# Computed residue swaps in a minibinder against a SnoaL-like domain

The target is a SnoaL-like domain-containing protein from Pseudomonadota.

Target sequence: MKLAKKSDAEILSIADPIMDNLMDASTAIDYERHVRDFTGRLKSVLSKERLEWICQDYQSTKGFFTKREFVAIFRRPESVAVVWKQGFSKQPGDFVAEMVLVQQDGKYLVDHVMIF

Starting binder sequence: DERYRLAFTIRKVIRTLEELGEKLPDNEDARFLAEFYKELLEDYQGGDYSPEELKKLLSIVILTIFYFIAEERRRQ

Predicted starting complex, target first:
Amino acid sequence: MKLAKKSDAEILSIADPIMDNLMDASTAIDYERHVRDFTGRLKSVLSKERLEWICQDYQSTKGFFTKREFVAIFRRPESVAVVWKQGFSKQPGDFVAEMVLVQQDGKYLVDHVMIF
Amino acid sequence: DERYRLAFTIRKVIRTLEELGEKLPDNEDARFLAEFYKELLEDYQGGDYSPEELKKLLSIVILTIFYFIAEERRRQ
């Protein structure tokens, strides 16, 4: 069944573990693990050096990830955007975590991810 | 209709994100998101999203724009 036809719960059962991994890898500044589930396209635009800079920057200014809460899913025929609220340890308030998932050759891959 | 007005507003806001992407040529995220949101609305224009869902989308696009404005300033 295509991603877009799955329920919110089914999409989250796929998306949450992927997001958990890439966020844990971001905390550890572990590029190889961070990009584990990325599409080739996303890997090609995110270098190890760029990731290290991003991680060092947010860790110094916002701290570390805290609670993540589901907000919404937006569906296209071949992809979905999953949106959460994300907290950080040094800054009050909510940030937005957004991940675009695609299905390629029976695998679920990340085609976009950012927190803002 | 509220859905139609929201979709129209979201399209205008997406154009702002596209313009920011042009100012940030090495930043693929702005271009990716502008295209994703634009095609999302084209796929579902007049149909599949409630006004509440469209309000959430509008909020997300606006926050995306503020993020990239801040990124542009940091690069200067």

All structures and outcomes below were computed from predicted complexes; none has been tested by experiment.

## Helix 3 and the target's Phe116

Round 1 put glutamate in place of Leu63, in helix 3 of the binder. The swap was predicted to be severely harmful, and the starting binder remained the working design. Leu63 had packed against the target's Phe116. Glu63 still touched Phe116 and reached the target's Val96 as well, but it brought a negative charge to two hydrophobic side chains, which probably suited them poorly. Elsewhere, the binder's Glu28 exchanged its packing on the target's Val45 for a salt bridge with Arg41, Asp29 gained a hydrogen bond to His112, and Tyr37 lost its hydrogen bond to Glu98.

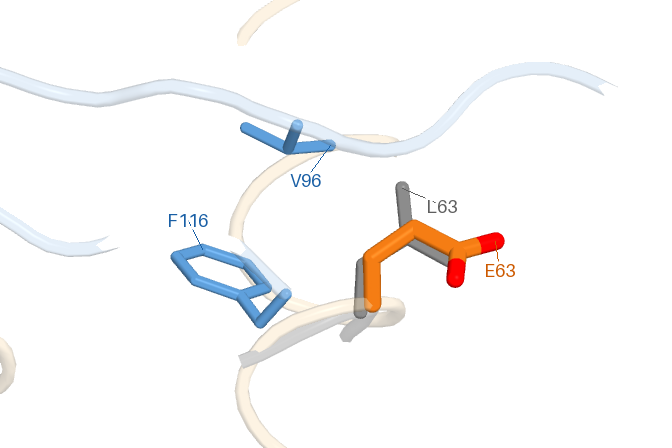
Glutamate (orange) in place of the binder's Leu63 (gray), with the target's Val96 and Phe116 in blue. Throughout, dashed lines are the polar contacts of just the one model drawn; the discussion ignores those that don't recur across predictions.

Round 2 put alanine in place of Ser59, also in helix 3. This was computed to be strongly favorable, and the swap was carried into the working design. Neither serine nor alanine had a steady contact with the target. The one recorded change at the interface was a loss: the binder's Tyr44 gave up its packing on the target's Arg75 and its hydrogen bond to that residue's backbone. The contacts therefore do not explain the gain.

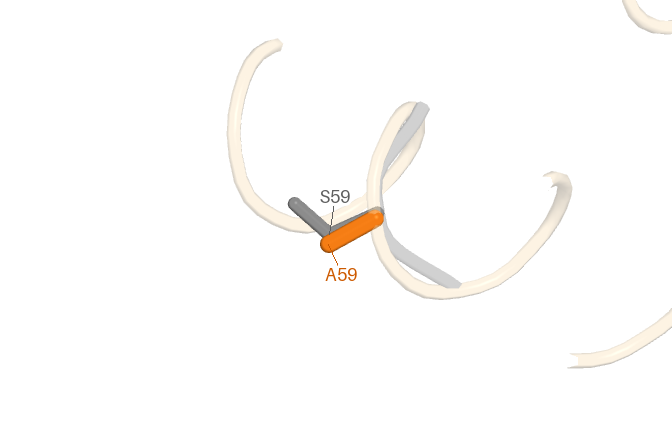
Alanine in place of the binder's Ser59, with no target residue close enough to be drawn.

## The loop between helices 2 and 3, near Phe74

Round 3 combined glutamate in place of Asp43, near the end of helix 2, with leucine in place of Glu53, in helix 3. Together they were predicted to be severely harmful, so the working design was left alone. Residue 43 rested on the target's Pro77 both before and after. Glu53 had been only marginally in touch with the target's Phe74, whereas Leu53 packed firmly on it. Meanwhile the binder's Tyr49, in the loop, lost its own packing on Phe74. That lost aromatic contact may have contributed, though the round cannot say which swap was at fault.

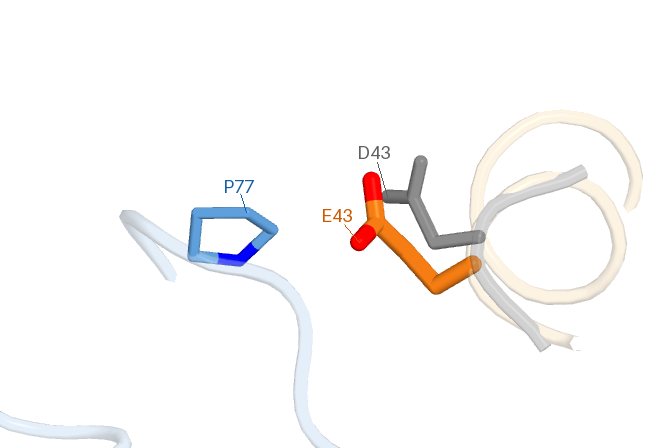
Glutamate in place of the binder's Asp43, beside the target's Pro77.

Round 4 tried histidine in place of Tyr49 and aspartate in place of Glu53. The pair was computed to be highly unfavorable, and the working design did not change. Tyr49 had packed on the target's Phe74 and hydrogen-bonded to the backbone of Arg75; His49 made no steady contact. The smaller ring probably could not replace what tyrosine supplied. Asp53, like Glu53, stayed at the margin of Phe74. The binder's Lys56 moved onto Phe74 but lost its hydrogen bond to the backbone of the target's Val71, and Thr64 came away from Phe116. The two swaps were not separated.

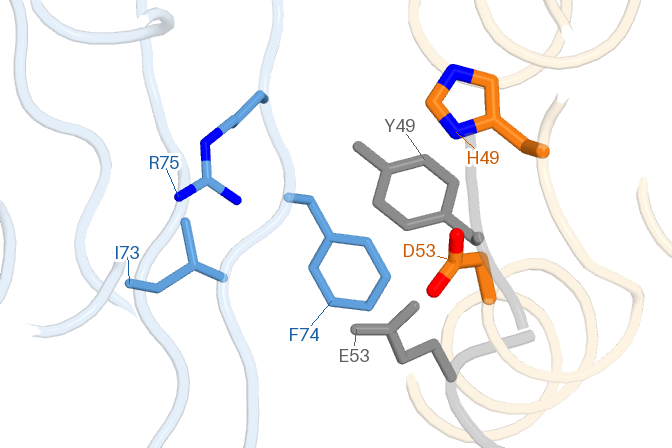
Histidine in place of the binder's Tyr49 and aspartate in place of Glu53, near the target's Ile73, Phe74 and Arg75.

## From helix 2 to the binder's outer positions

Round 5 paired tyrosine in place of Phe36, in helix 2, with glutamate in place of Asp43. The combination was predicted to be harmful, and the working design stood. On paper the contacts improved. Tyr36 kept the packing of Phe36 on the target's Arg76, Ala81 and Val100, and added packing and a hydrogen bond to Ser79. Glu43 still packed on Pro77 and now formed a salt bridge with Arg76. The binder's Leu33 and Tyr37 also gained packing, on Met114 and Glu98. Nothing in these contacts accounts for the worse result.

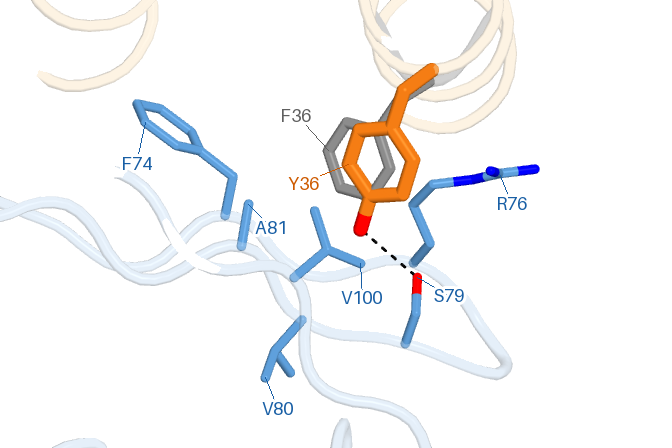
Tyrosine in place of the binder's Phe36, among the target's Phe74, Arg76, Ser79, Val80, Ala81 and Val100.

Round 6 introduced glutamate in place of Tyr49 and histidine in place of Tyr67, the latter in helix 3. This pair was computed to be unfavorable and was not kept. Glu49 lost both the packing on the target's Phe74 and the hydrogen bond to the backbone of Arg75. His67 still packed on Met114 and Phe116, as Tyr67 had. Lys56 again took up packing on Phe74 at the cost of its hydrogen bond to Val71. Losing the aromatic ring at position 49 is a likely part of the cause, but the effect of His67 remains unknown.

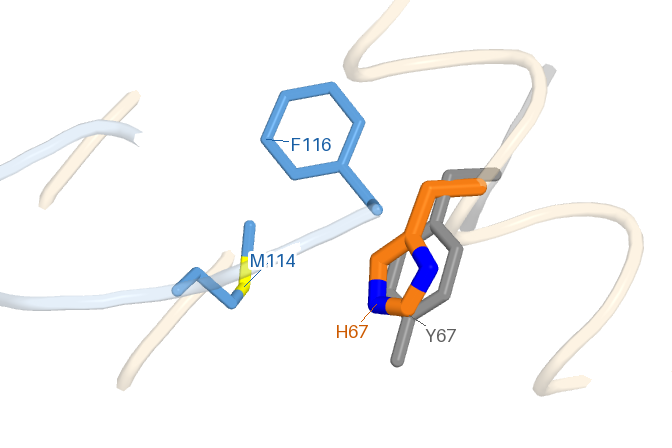
Histidine in place of the binder's Tyr67, with the target's Met114 and Phe116.

Round 7 placed glutamate at position 4, in helix 1, in place of Tyr4. The swap was predicted to be harmful, leaving the working design as it was. Neither side chain touched the target. The recorded change lay elsewhere, where the binder's Arg74 lost its salt bridge with the target's Asp57. That loss may matter, but how a change at position 4 led to it is not clear from the contacts.

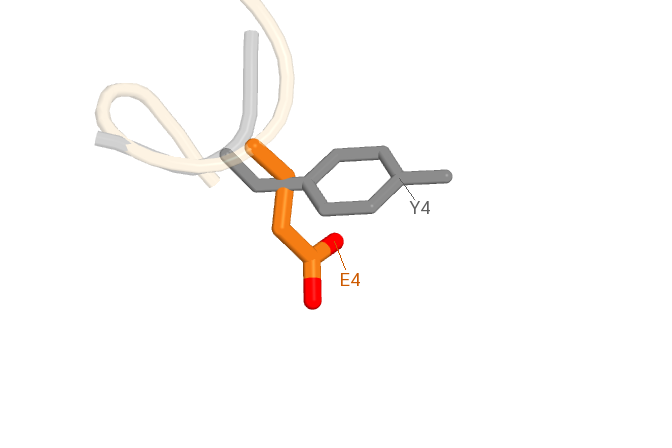
Glutamate in place of the binder's Tyr4, with no target residue close enough to be drawn.

## Helix 2 across Phe74, Arg76 and Val100

Round 8 put aspartate in place of Leu40, in helix 2. It was computed to be extremely unfavorable, and the working design was retained. Leu40 had packed on the target's Phe74, Arg75 and Arg76. With Asp40, the predicted placement of the binder was too uncertain for its new contacts to be read. A small charged group probably could not replace leucine's hydrophobic cover over Phe74, even with two arginines nearby.

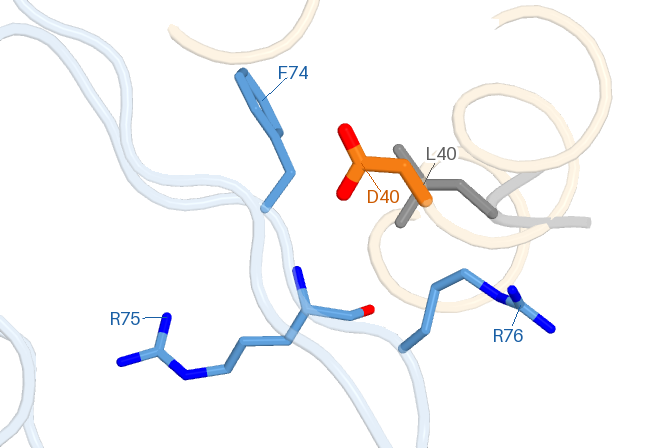
Aspartate in place of the binder's Leu40, laid onto the earlier design's pose, with the target's Phe74, Arg75 and Arg76.

Round 9 used valine in place of Glu39 and isoleucine in place of Leu40, neighbors in helix 2. The two together were predicted to be severely harmful, and neither was adopted. Glu39 had packed on the target's Arg76 and formed a salt bridge with it, while Leu40 had covered Phe74, Arg75 and Arg76. Once more the variant's placement was too uncertain to give reliable contacts. Isoleucine keeps the hydrophobic character of leucine but not its shape, and valine carries no charge; which difference counted is open.

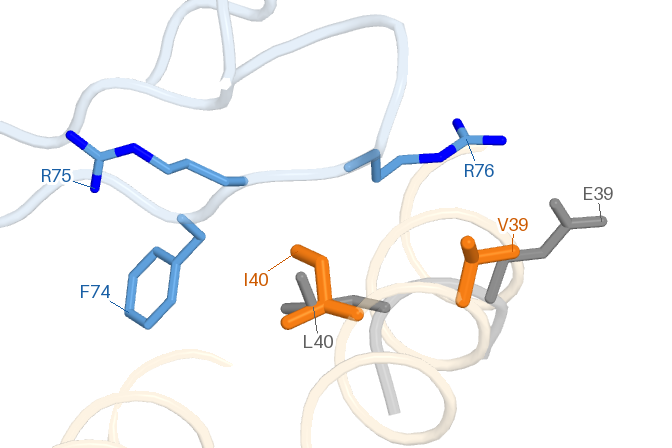
Isoleucine in place of the binder's Leu40 and valine in place of Glu39, facing the target's Phe74, Arg75 and Arg76.

Round 10 joined histidine in place of Phe32, in helix 2, to phenylalanine in place of Ile60, in helix 3. The result was computed to be strongly unfavorable, with no change to the working design. Phe32 had packed on the target's Arg41, Val100, Asp111 and His112, and Ile60 on Phe74 and Val83. No dependable contacts could be assigned to the replacements. Histidine is more polar than phenylalanine, and Phe60 is bulkier than isoleucine, so either could have disturbed the fit.

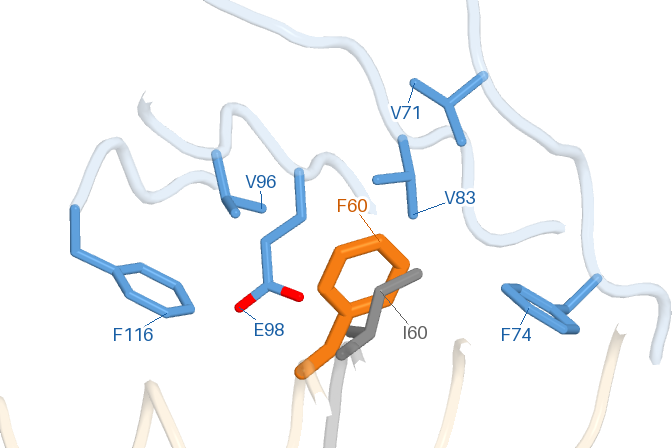
Phenylalanine in place of the binder's Ile60, near the target's Val71, Phe74, Val83, Val96, Glu98 and Phe116.

Round 11 returned to tyrosine in place of Phe36, this time with glycine in place of Glu39. The pair was predicted to be helpful, and both swaps entered the working design. Tyr36 again kept the old packing and added a hydrogen bond to the target's Ser79, while Tyr37 gained packing on Glu98. Gly39 gave up the salt bridge with Arg76 and was left with only a marginal contact there. The added polar contact at Ser79 may have outweighed that loss, but the round does not divide the credit.

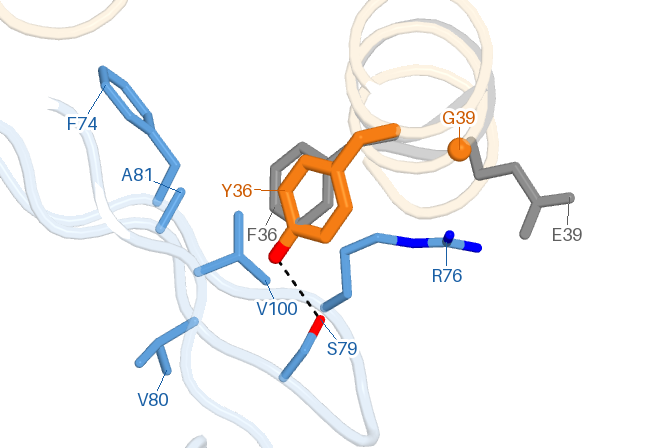
Tyrosine in place of the binder's Phe36 and glycine in place of Glu39, with the target's Phe74, Arg76, Ser79, Val80, Ala81 and Val100.

## The end of helix 3 and the Met114 patch

Round 12 put arginine in place of Gln45, in the loop, and lysine in place of the binder's own Arg75, at the end of helix 3. This was predicted to be harmless, with no real difference either way, and the working design was not updated. None of the four side chains had a steady contact with the target, which fits the flat result. The arginine-to-lysine swap also kept the positive charge.

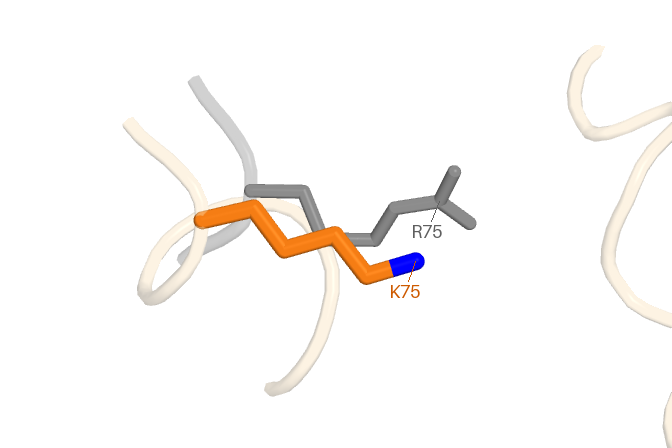
Lysine in place of the binder's Arg75, with no target residue close enough to be drawn.

Round 13 set glutamine in place of Glu53 and arginine in place of Tyr67, both in helix 3. The combination was computed to be unfavorable and was dropped. Tyr67 had packed on the target's Met114 and Phe116; Arg67 held on to Phe116 alone. Gln53 remained a marginal neighbor of Phe74 and came near Ile73. Replacing an aromatic ring with a charged chain beside hydrophobic residues is a plausible cause, although Gln53 was not tested separately.

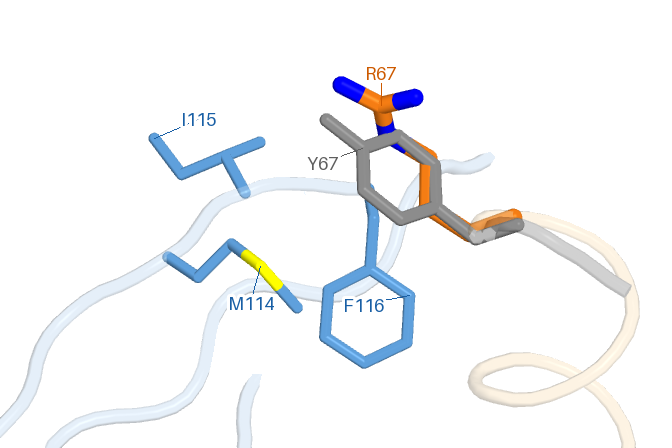
Arginine in place of the binder's Tyr67, with the target's Met114, Ile115 and Phe116.

## Asp43 beside Arg76, and the face of helix 3

Round 14 tested glutamate in place of Asp43 by itself. It was predicted to be harmful, so Asp43 stayed in the working design. There, Asp43 formed a salt bridge with the target's Arg76 and packed on Pro77. Glu43 packed on both residues but lost the salt bridge. The longer side chain seems to suit this spot less well. The lost salt bridge cannot be the whole story, because Glu43 did form one in round 5 and that pair was also unfavorable.

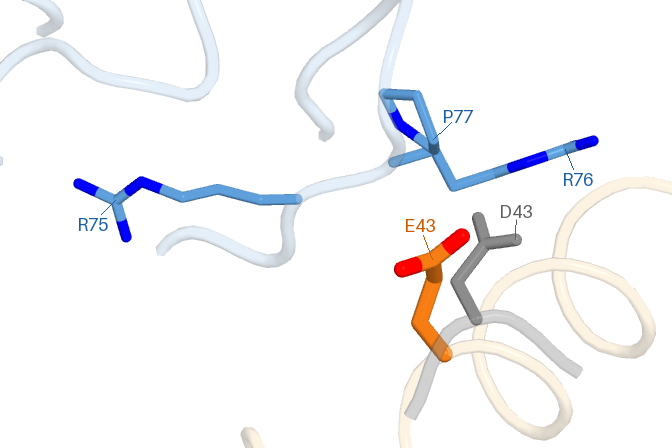
Glutamate in place of the binder's Asp43, with the target's Arg75, Arg76 and Pro77.

Round 15 repeated glutamate in place of Asp43 and added asparagine in place of Phe66, in helix 3. Together they were computed to be unfavorable, and the working design held. Glu43 again packed on the target's Arg76 and Pro77 without the salt bridge. Residue 66 made no steady contact in either form. Around them, Tyr49 lost its packing on Phe74, Ile60 lost Val83, and Lys56 traded its hydrogen bond to Val71 for packing on Phe74. Since Glu43 was already harmful alone, the share due to Asn66 is unknown.

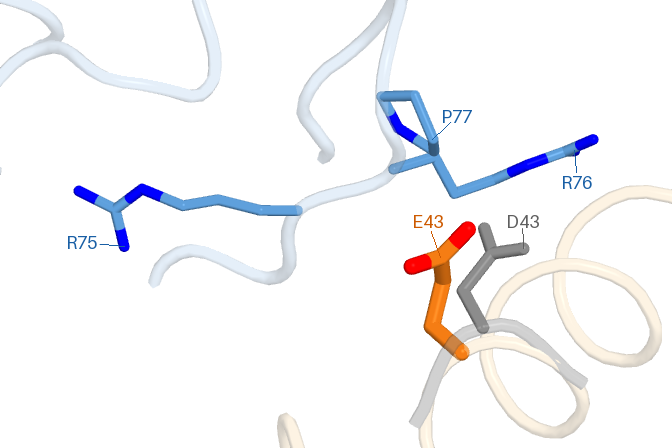
Glutamate in place of the binder's Asp43, in the round that also changed Phe66, with the target's Arg75, Arg76 and Pro77.

Round 16 combined valine in place of Ile60 with phenylalanine in place of Leu63, both in helix 3. The pair was predicted to be harmful, and the working design kept its isoleucine and leucine. Val60 held the target's Val83 but no longer packed on Phe74, probably because it is smaller. Phe63 kept Phe116 and added Val96. Asp29 gained a hydrogen bond to His112, but Tyr37 lost both its hydrogen bond to Glu98 and its packing there. The separate effects cannot be told apart.

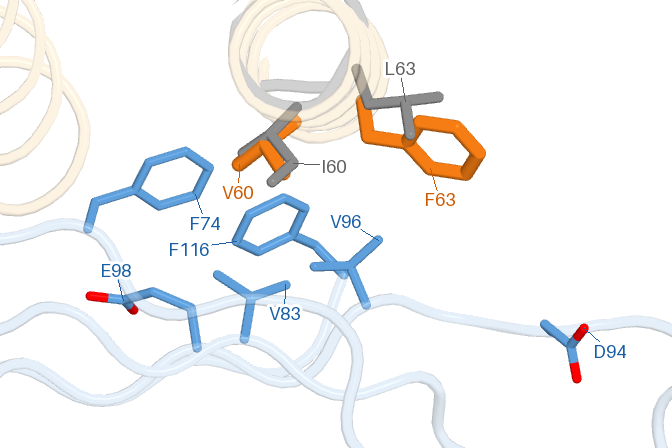
Valine in place of the binder's Ile60 and phenylalanine in place of Leu63, near the target's Phe74, Val83, Asp94, Val96, Glu98 and Phe116.

## Positions facing away from the target

Round 17 put leucine in place of Gly21, in helix 1, and glutamate in place of Ile69, in helix 3. Together they were computed to be favorable, and both joined the working design. None of these side chains, old or new, had a steady contact with the target. Two packing contacts were even lost, Leu40 on the target's Arg75 and Asp43 on Pro77. The interface offers no explanation for the gain, and it cannot be assigned to either swap.

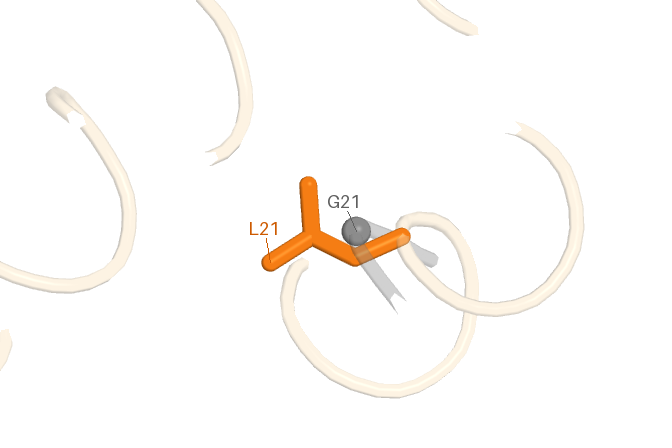
Leucine in place of the binder's Gly21, with no target residue close enough to be drawn.

The working design after round 17 was the best overall, with a large predicted improvement over the starting binder. It carries Leu21, Tyr36, Gly39, Ala59 and Glu69.

Final binder sequence: DERYRLAFTIRKVIRTLEELLEKLPDNEDARFLAEYYKGLLEDYQGGDYSPEELKKLLAIVILTIFYFEAEERRRQ

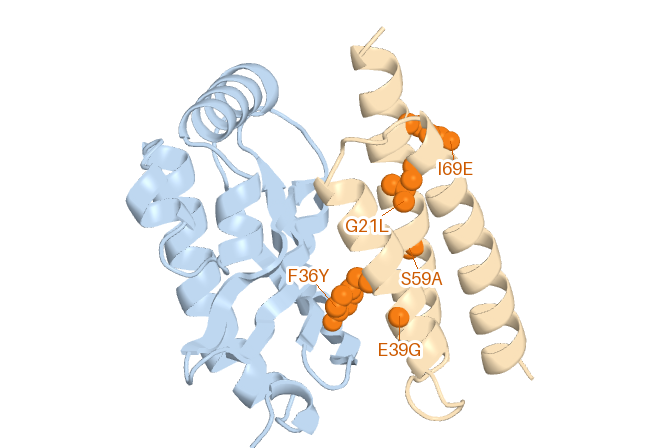
The whole final complex, with the target in pale blue, the binder in pale orange and the side chains that differ from the start as orange spheres.

## What this target wants from a binder

The predictions favor a largely hydrophobic and aromatic face that also meets the target's polar groups at a few points. On helix 3, leucine at 63 suited Phe116, and glutamate there was strongly disfavored. Isoleucine at 60 spanned Phe74 and Val83; valine and phenylalanine appeared only in losing pairs. Tyrosine at 67 covered Met114 and Phe116, with histidine and arginine likewise losing in company.

On helix 2, leucine at 40 was needed over Phe74 and Arg76, and aspartate there was very costly. Phenylalanine at 32 filled the area around Arg41, Val100, Asp111 and His112, though its replacement was tried only alongside another swap. Tyrosine at 36 added a hydrogen bond to Ser79, but it won with Gly39 and lost with Glu43. At 43, aspartate was preferred to glutamate beside Arg76, the clearest lesson about a charged position. In the loop, tyrosine at 49 joined Phe74 to the backbone of Arg75, and both pairs that removed it lost.

The predictions advise against placing charge on the hydrophobic patch, or assuming that an extra contact means a better design. Positions away from the target deserve attention too: alanine at 59 brought a large predicted gain without touching it, while glutamate at 4 was harmful. One untested concern remains in the final design, where the binder's Arg31 sits close to the target's Arg41, and like charges repel.